# A minibinder against a Pinibacter DNA alkylation repair protein

The target is a DNA alkylation repair protein from Pinibacter, or possibly one domain of it. Its binding site is mostly helical, with aromatic side chains set among lysines and arginines.

Target sequence: MKKTHPYLQPLQELFEENANKTIAEGQSAYMRNMFSYYGLKTPERRMIFKEFIAAQSLPSYEELPALIKWMWQQPQREWQYIAIELAAKMKKQWKEDFLELIEYCITTKSWWDSVDAIATDWAGNYFMLFPKQTQKVTARWNKSDNMWLQRVSMIFQLQYKLKTDEQLLFKHCKALIDSKEFFIQKGMGWALRQYARHNMKAVQKFVDETKVSNLTKREALKHA

Starting binder, 85 residues: MEYSEEELEAEMDVHEFVMDVRFSSSDDDDDDDDSDYLPLAFDDSLDNPSFADALAMYLSLFLGVDVDPSELSGNFSDFVPLFLQ

The predicted pose of the binder on its target:
């Protein structure tokens, strides 16, 4: 076990002081026993984090990668949740090299809770700040052997609404059409369903002309 | 213990619902009526006991709201503010 990072020591003490074993066991079971927890529910975890930031201030952007990687290595899942929230609060300071943290955190300790939060709060915002990166980077993720990078290539536009790049969304979905992975089929359906709110005719045509899985079709057209 | 695909699908339906509520509640001058969209998202899910169980567990374990699964269908709009955290 690595020693506590000096900047994060007060936060760790607060997490430990407020831990709840019964809640932690239930949270772990809900996440299929992949992670341990302190047992902090979201309102309490965020209150503790808010007080910590008020007392300690935000770190510099240059310090952020080491902090995020330390938090990502901790066994309690709340550390990964707080890491996502910390970097999101520093969005105005992001540089293009933030992509390195995005890719590390998508591919490490991966499950839907962390990956989908990163997809929207980090990747979605990152490509709005650095749009010239979008096509090249997301195409690389789409072609990756890593299922979670593949999933993010389809869902990073979930919050874009009318700013959704339809051609890119359909290209990435079509490239993964033969996947048998549940998270790929389900994520594809989710991304198409969200875009259908803004252009149902385009999504209906895509589903009619592309041999999507039964799961993807049902999810994409759920509100048709 | 092995989890069925049905159980995982219900858990992911809950996750997607929570995130979709957050996306719909974000106001950036979009005049779409996203609140009406949410009730339609649950028409098939309302008949799925795995969804109701998963939603109740998620609300209790992570969001601090203790509800019976039977209470969710009648007062679902009362839970929307909890998804905005």
């Amino acid at each position: 076990m690595k020693k506590t990072h000096p900047y994060l020591q007060p936060l760790q003490e607060l997490f430990e002081e407020n831990a709840n074993k019964t809640i932690a066991e239930g949270q772990s079971a809900y996440m299929r026993n992949m992670f341990s927890y302190y047992g902090l529910k979201t309102p309490e975890r965020r209150m503790i984090f808010k007080e910590f930031i008020a007392a300690q201030s935000l770190p510099s952007y240059e310090e952020l990668p080491a902090l995020i990687k330390w938090m990502w290595q901790q066994p309690q899942r709340e550390w990964q949740y707080i890491a996502i929230e910390l970097a999101a609060k520093m969005k105005k300071q992001w540089k293009e090299d933030f992509l390195e943290l995005i890719e590390y955190c998508i591919t490490t300790k991966s499950w839907w809770d962390s990956v989908d939060a990163i997809a929207t709060d980090w990747a979605g915002n990152y490509f709005m700040l650095f749009p010239k990166q979008t096509q090249k980077v997301t195409a690389r993720w789409n072609k990756s052997d890593n299922m979670w990078l593949q999933r993010v290539s389809m869902i990073f536009q979930l919050q874009y609404k009318l700013k959704t790049d339809e051609q890119l969304l359909f290209k990435h979905c079509k490239a993964l059409i033969d996947s048998k992975e549940f998270f790929i089929q389900k994520g594809m359906g989710w991304a198409l369903r969200q875009y259908a709110r803004h252009n149902m005719k385009a999504v209906q045509k895509f589903v009619d002309e592309t041999k999507v899985s039964n799961l993807t079709k049902r999810e994409a057209l759920k509100h048709a | 213990m092995e989890y069925s695909e049905e159980e995982l699908e219900a858990e992911m339906d809950v996750h997607e619902f929570v995130m979709d509520v957050r996306f719909s509640s974000s106001d950036d001058d979009d005049d779409d009526d996203d609140s009406d969209y949410l009730p339609l998202a649950f028409d098939d899910s309302l008949d799925n006991p795995s969804f109701a169980d998963a939603l109740a567990m998620y609300l209790s374990l992570f969001l601090g709201v203790d509800v019976d699964p039977s209470e969710l269908s009648g007062n679902f709009s009362d839970f929307v503010p909890l998804f905005l955290q």

All structures and binding changes here are computed, and none is confirmed by measurement. Each variant is built on the running best, initially the starting binder, and compared with it.

## Helices 1 to 3 and the surface around target Y30

The binder carrying E16D/A41Q/F62G is predicted to underperform the running best. Binder F62, in helix 3, lies against target Q27, Y30, M31 and Y37, and glycine gives up all that packing, keeping only a backbone hydrogen bond to target T42. The binder's D16 retains its salt bridges and Q41 still meets target H223, so I suspect the missing ring, although the changes are not separated.

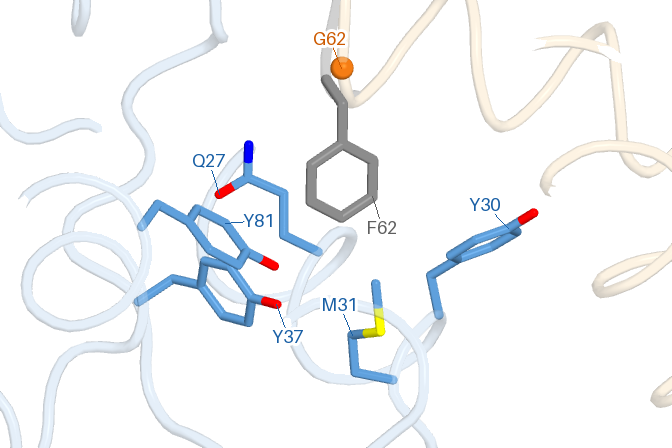
F62G beside target Q27, Y30, M31 and Y37, with the old side chain gray, the new one orange and target residues blue. These views use one predicted model apiece and draw its polar contacts as dashes; only those that persist from model to model count as bonds in the text.

For predicted binding, E11T/D30N/Y58L is inconsequential. In helix 1, threonine at 11 trades a salt bridge with target R32 for packing against target W112. Leucine at 58 meets target Y30 as the tyrosine did, and binder loop position 30 has no lasting contact either way.

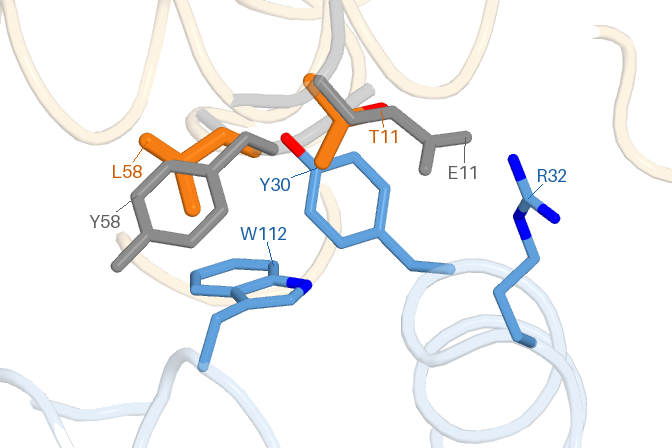
E11T and Y58L with target Y30, R32 and W112.

L40Y/L61S is expected to leave the binder holding the target about as tightly. Serine at 61, in helix 3, loses the leucine's contacts with target G26 and Y30, but rests against target Q27 and keeps the backbone hydrogen bond to it. Binder position 40 stays out of contact. A large side chain at 61 seems dispensable.

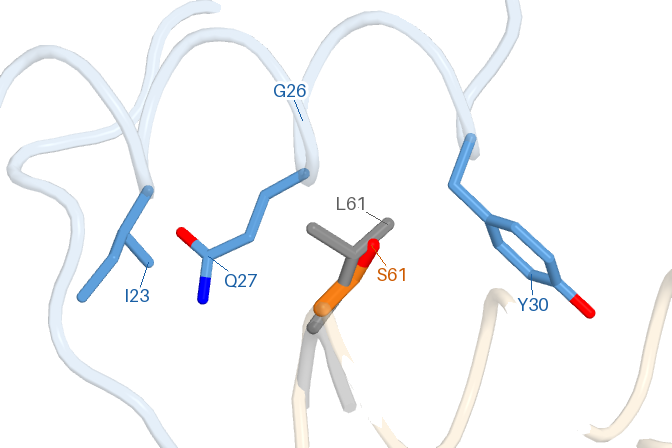
L61S with target I23, G26, Q27 and Y30.

Variant Y3R/E11I/M12I is modelled as affinity-enhancing and becomes the running best. All three changes lie in helix 1. Isoleucine at 11 gives up the salt bridge to target R32 and lies against target Y30 and W112. Isoleucine at 12 keeps the methionine's partners, target W112, F182, F183 and K186, while binder position 3 loses touch with the target. Branched hydrocarbon plausibly suits this aromatic surface. Still, threonine at 11 also reaches target W112 with no net benefit, so that contact alone does not explain the gain.

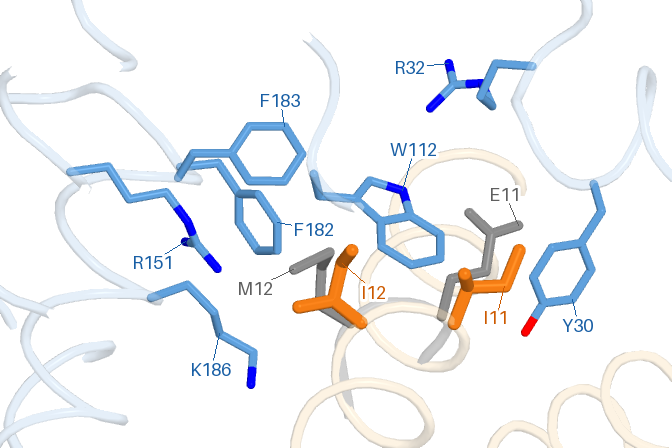
M12I and E11I with target Y30, R32, W112, F182, F183 and K186.

If I had to sum up the prediction for M19K/M57Y, it would be far worse. No reliable bound arrangement emerges, so there are no new contacts to read. In the running best, binder M19 lies against target D116, T120 and W190, and binder M57 against target Y30. Burying a lysine may be costly even near an aspartate, or the tyrosine may crowd its neighbour; I cannot tell which.

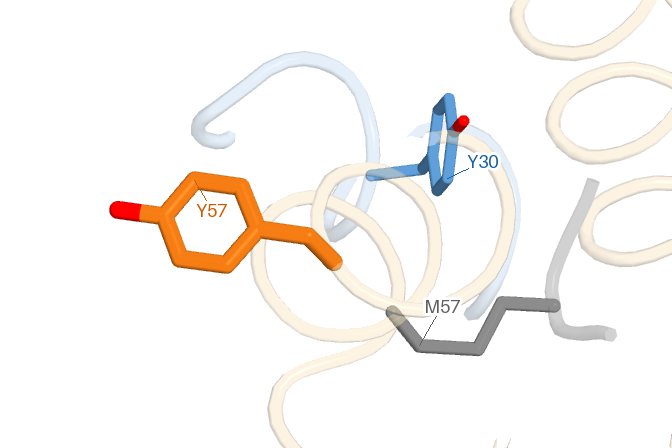
M57Y beside target Y30, with the variant laid onto the earlier design's pose.

## Helix 1, the acidic loop and their flanking contacts

The E16M/D34R mutant should, by prediction, bind more avidly than the running best, and it takes over that role. Binder E16 forms salt bridges with target K186 and R193 but sits close to the target's acidic E219. Methionine replaces these with packing against target K186, W190 and E219, perhaps relieving a repulsion. In the loop, binder R34 gains a backbone hydrogen bond to target R197. New salt bridges also join binder E9 to target K186 and binder D33 to target K161.

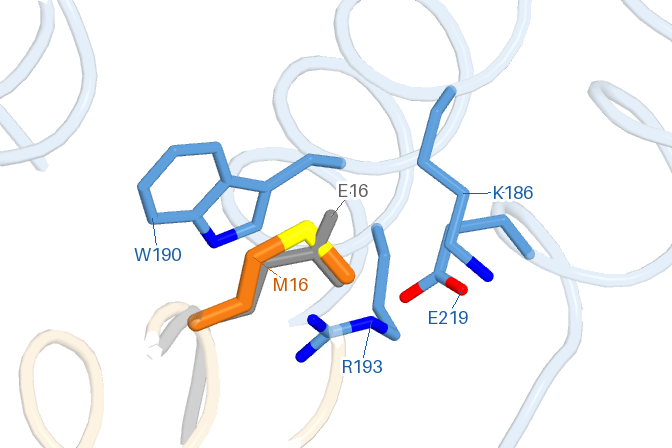
E16M with target K186, W190, R193 and E219.

Carrying D13E/Y37E/F62L, the binder is predicted to fall far short of the running best. Glutamate at 13 keeps the salt bridge to target K186 but loses the one to K222. Glutamate at 37, in helix 2, abandons the tyrosine's packing against target R197. Leucine at 62 keeps target Q27 and T42 but no longer reaches the target's Y30, M31 or Y37. Three patches thin out together, which may account for the size of the loss.

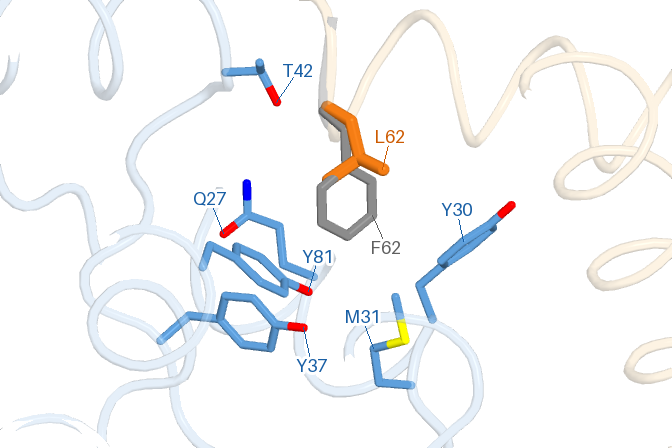
F62L with target Q27, Y30, M31, Y37 and T42.

For computed binding, L8F/Y37D/F83L is harmful. Phenylalanine at 8 adds target R32 and W111 to the leucine's partners, F182 and F183, and binder position 83 makes no lasting contact. Aspartate at 37 loses target R197, and salt bridges from binder D13 and D33 disappear too. An acid near an arginine evidently does not guarantee a salt bridge.

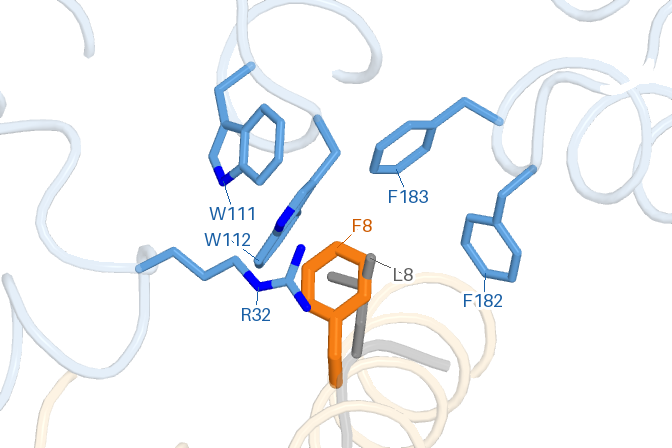
L8F with target R32, W111, F182 and F183.

R34A/D47K is expected to leave binding about as tight. Alanine at 34 only grazes target R197, binder D33 loses its salt bridge to target K161, and binder position 47 remains out of contact. These loop interactions appear to matter little, which suggests that the methionine contributes more to the earlier E16M/D34R gain.

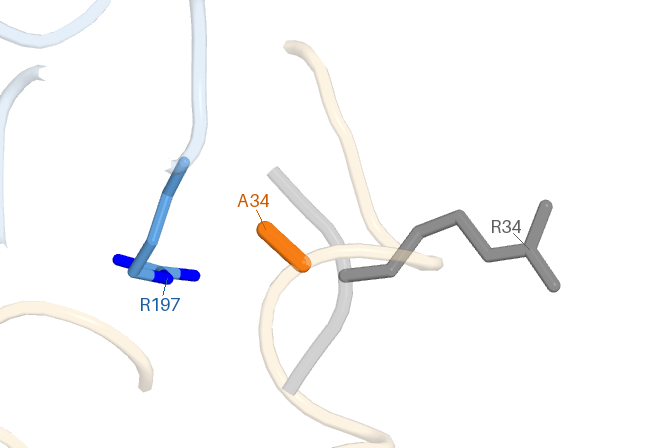
R34A beside target R197.

Variant S4D/L8F is modelled as affinity-preserving. Early in helix 1, aspartate at 4 turns a glancing contact with target R32 into a salt bridge, and phenylalanine at 8 again reaches target R32 and W111. The extra contacts bring no net gain. Since L8F is tolerated here, it is an unlikely cause of the loss with L8F/Y37D/F83L.

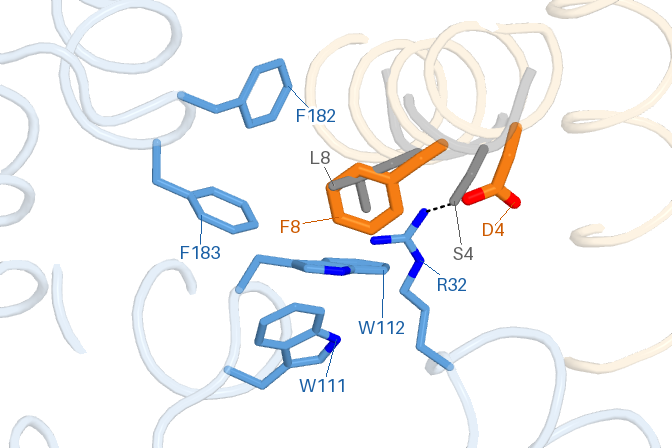
L8F and S4D with target R32, W111, F182 and F183.

## Target K186 and K222, and the binder's two ends

In a word, the prediction for D13Q/A41S/Q85N is worse. Binder D13 pairs with two target lysines, K186 and K222. Glutamine touches the first and hydrogen-bonds to target E219 and K222, but has no charge to offer. Serine at 41 loosens the contact with target H223, and asparagine at the binder's C terminus loses target P43. Any of these could contribute.

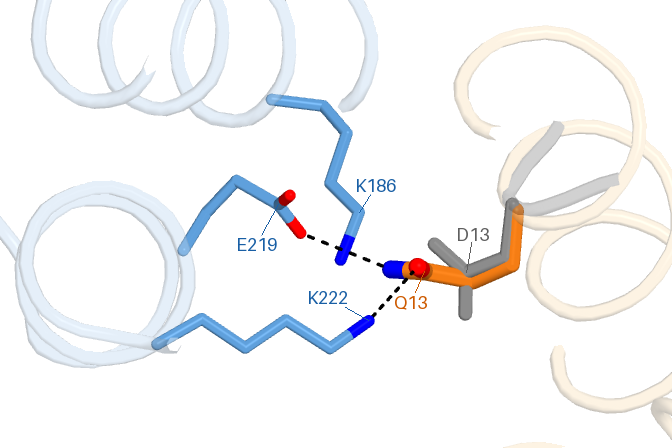
D13Q with target K186, E219 and K222.

The D13S/S73R/Q85S mutant is expected to bind less avidly than the running best. Serine at 13 merely brushes target K186, binder position 73 has no lasting contact, and serine at 85 keeps the backbone hydrogen bond to target R46 while losing P43. Every replacement of binder D13 breaks at least one lysine salt bridge, so I infer that aspartate fits best, though it never changes alone.

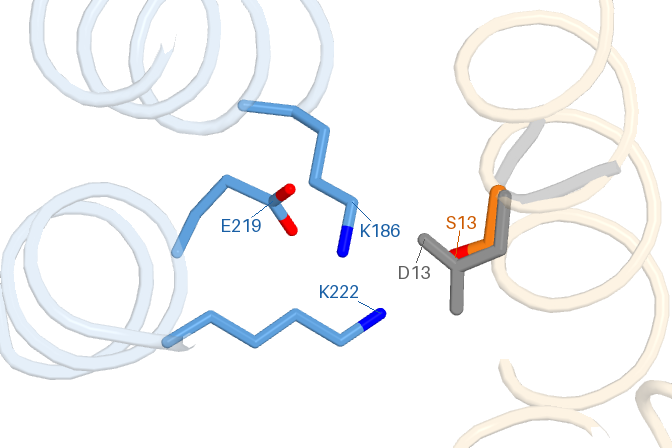
D13S with target K186, E219 and K222.

The binder carrying S4D/D27S is predicted to match the running best. Aspartate at 4 makes both a salt bridge and a backbone hydrogen bond with target R32, while binder loop position 27 stays unengaged. Pairing with this arginine again buys nothing evident, perhaps because water competes well at the edge of an interface.

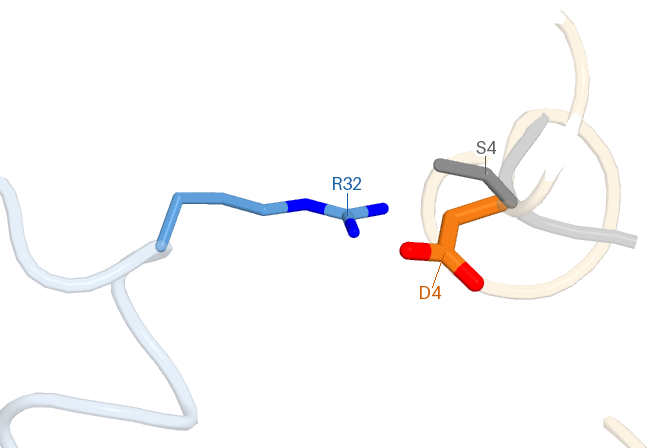
S4D beside target R32.

## The target surface from R193 to H198

For predicted binding, S4D/Y37D is harmful. Binder D4 makes a backbone hydrogen bond with target R32, while D37 again loses the tyrosine's contact with target R197. The salt bridge from binder D13 to target K222 also goes. S4D appears in two neutral variants, so Y37D is the likelier cause. A tyrosine ring offers an arginine a broad face that aspartate lacks.

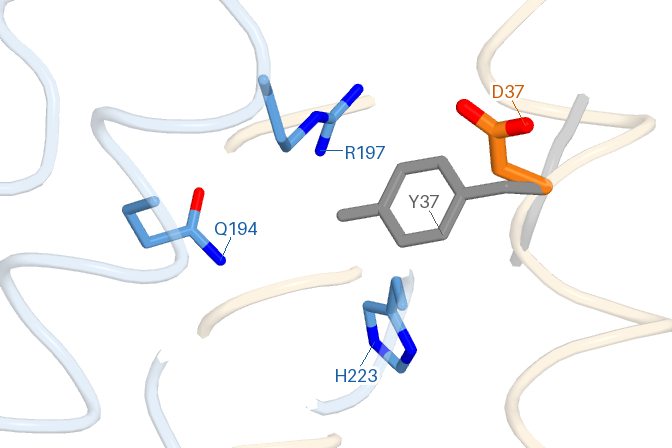
Y37D with target Q194, R197 and H223.

D20S/M57L is expected to leave the binder attached about as tightly. In helix 1, serine at 20 keeps a hydrogen bond to target Q194 but loses the one to target W190 and the salt bridge to R193. Leucine at 57 takes over the packing against target Y30. Gains elsewhere, including binder Y37 against target H223, may compensate, or the lost bonds may be worth little.

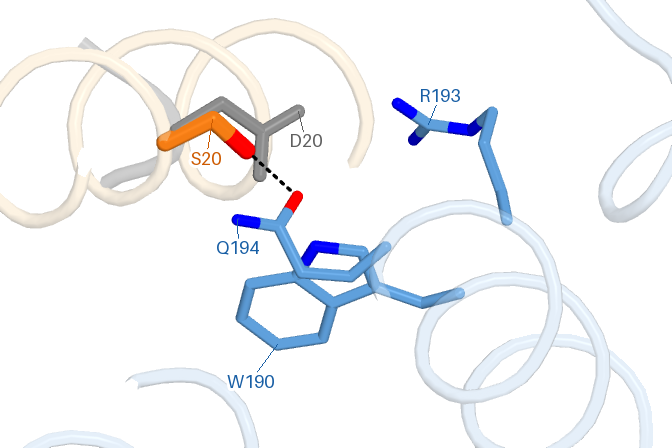
D20S with target W190, R193 and Q194.

Variant D27E/D33N/Y37T is modelled as affinity-lowering. Binder position 27 still has no lasting contact. Asparagine at 33 exchanges packing and a salt bridge with target K161 for a hydrogen bond to target H198, and threonine at 37 loses target R197. Because threonine is uncharged, the missing ring looks a better common explanation for the position 37 variants than added negative charge.

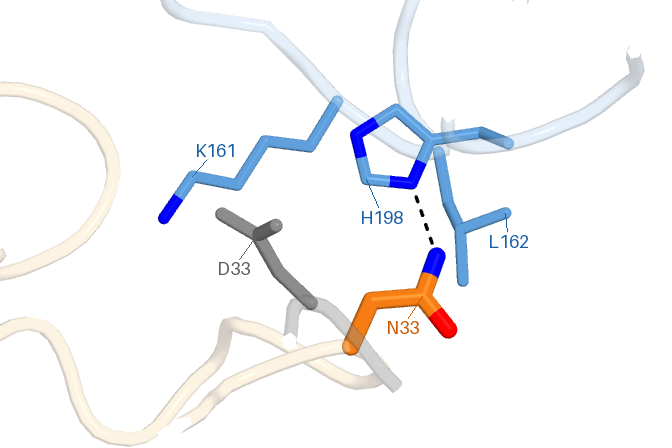
D33N with target K161, L162 and H198.

## The interface as a whole

The best design carries Y3R/E11I/M12I/E16M/D34R. It is predicted to bind far better than the starting binder, and its interface is modelled with confidence.

Final sequence: MERSEEELEAIIDVHMFVMDVRFSSSDDDDDDDRSDYLPLAFDDSLDNPSFADALAMYLSLFLGVDVDPSELSGNFSDFVPLFLQ

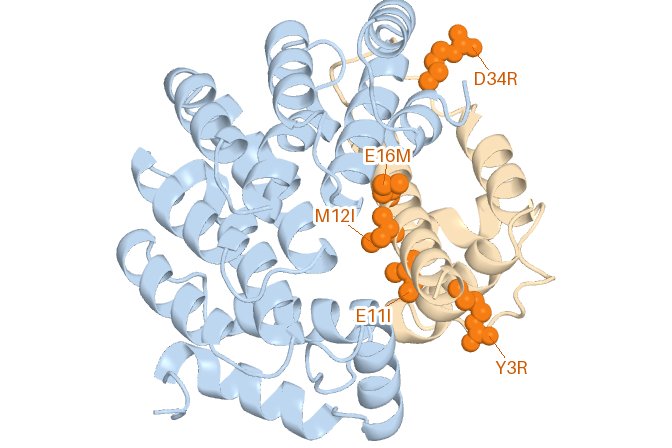
The final complex, with the target pale blue, the binder pale orange and side chains that differ from the start as orange spheres.

The predictions favor a hydrophobic face on binder helix 1, with I11, I12, M16 and M19 covering target Y30, W112, F182, F183 and W190. Beside that face, they favor aspartate at binder position 13 to pair with target K186 and K222. Two binder aromatics appear to secure the flanks: Y37 against target R197, and F62 against the patch around target Y30 and M31. These assignments are inferences, since every variant combines changes.

Binder positions 4, 8, 20, 34, 58 and 61 look more tolerant, and extra contacts with target R32 bring no predicted gain. The predictions argue against removing the rings at binder positions 37 and 62, replacing D13, and combining lysine at 19 with tyrosine at 57. Shortening binder Q85 also deserves caution.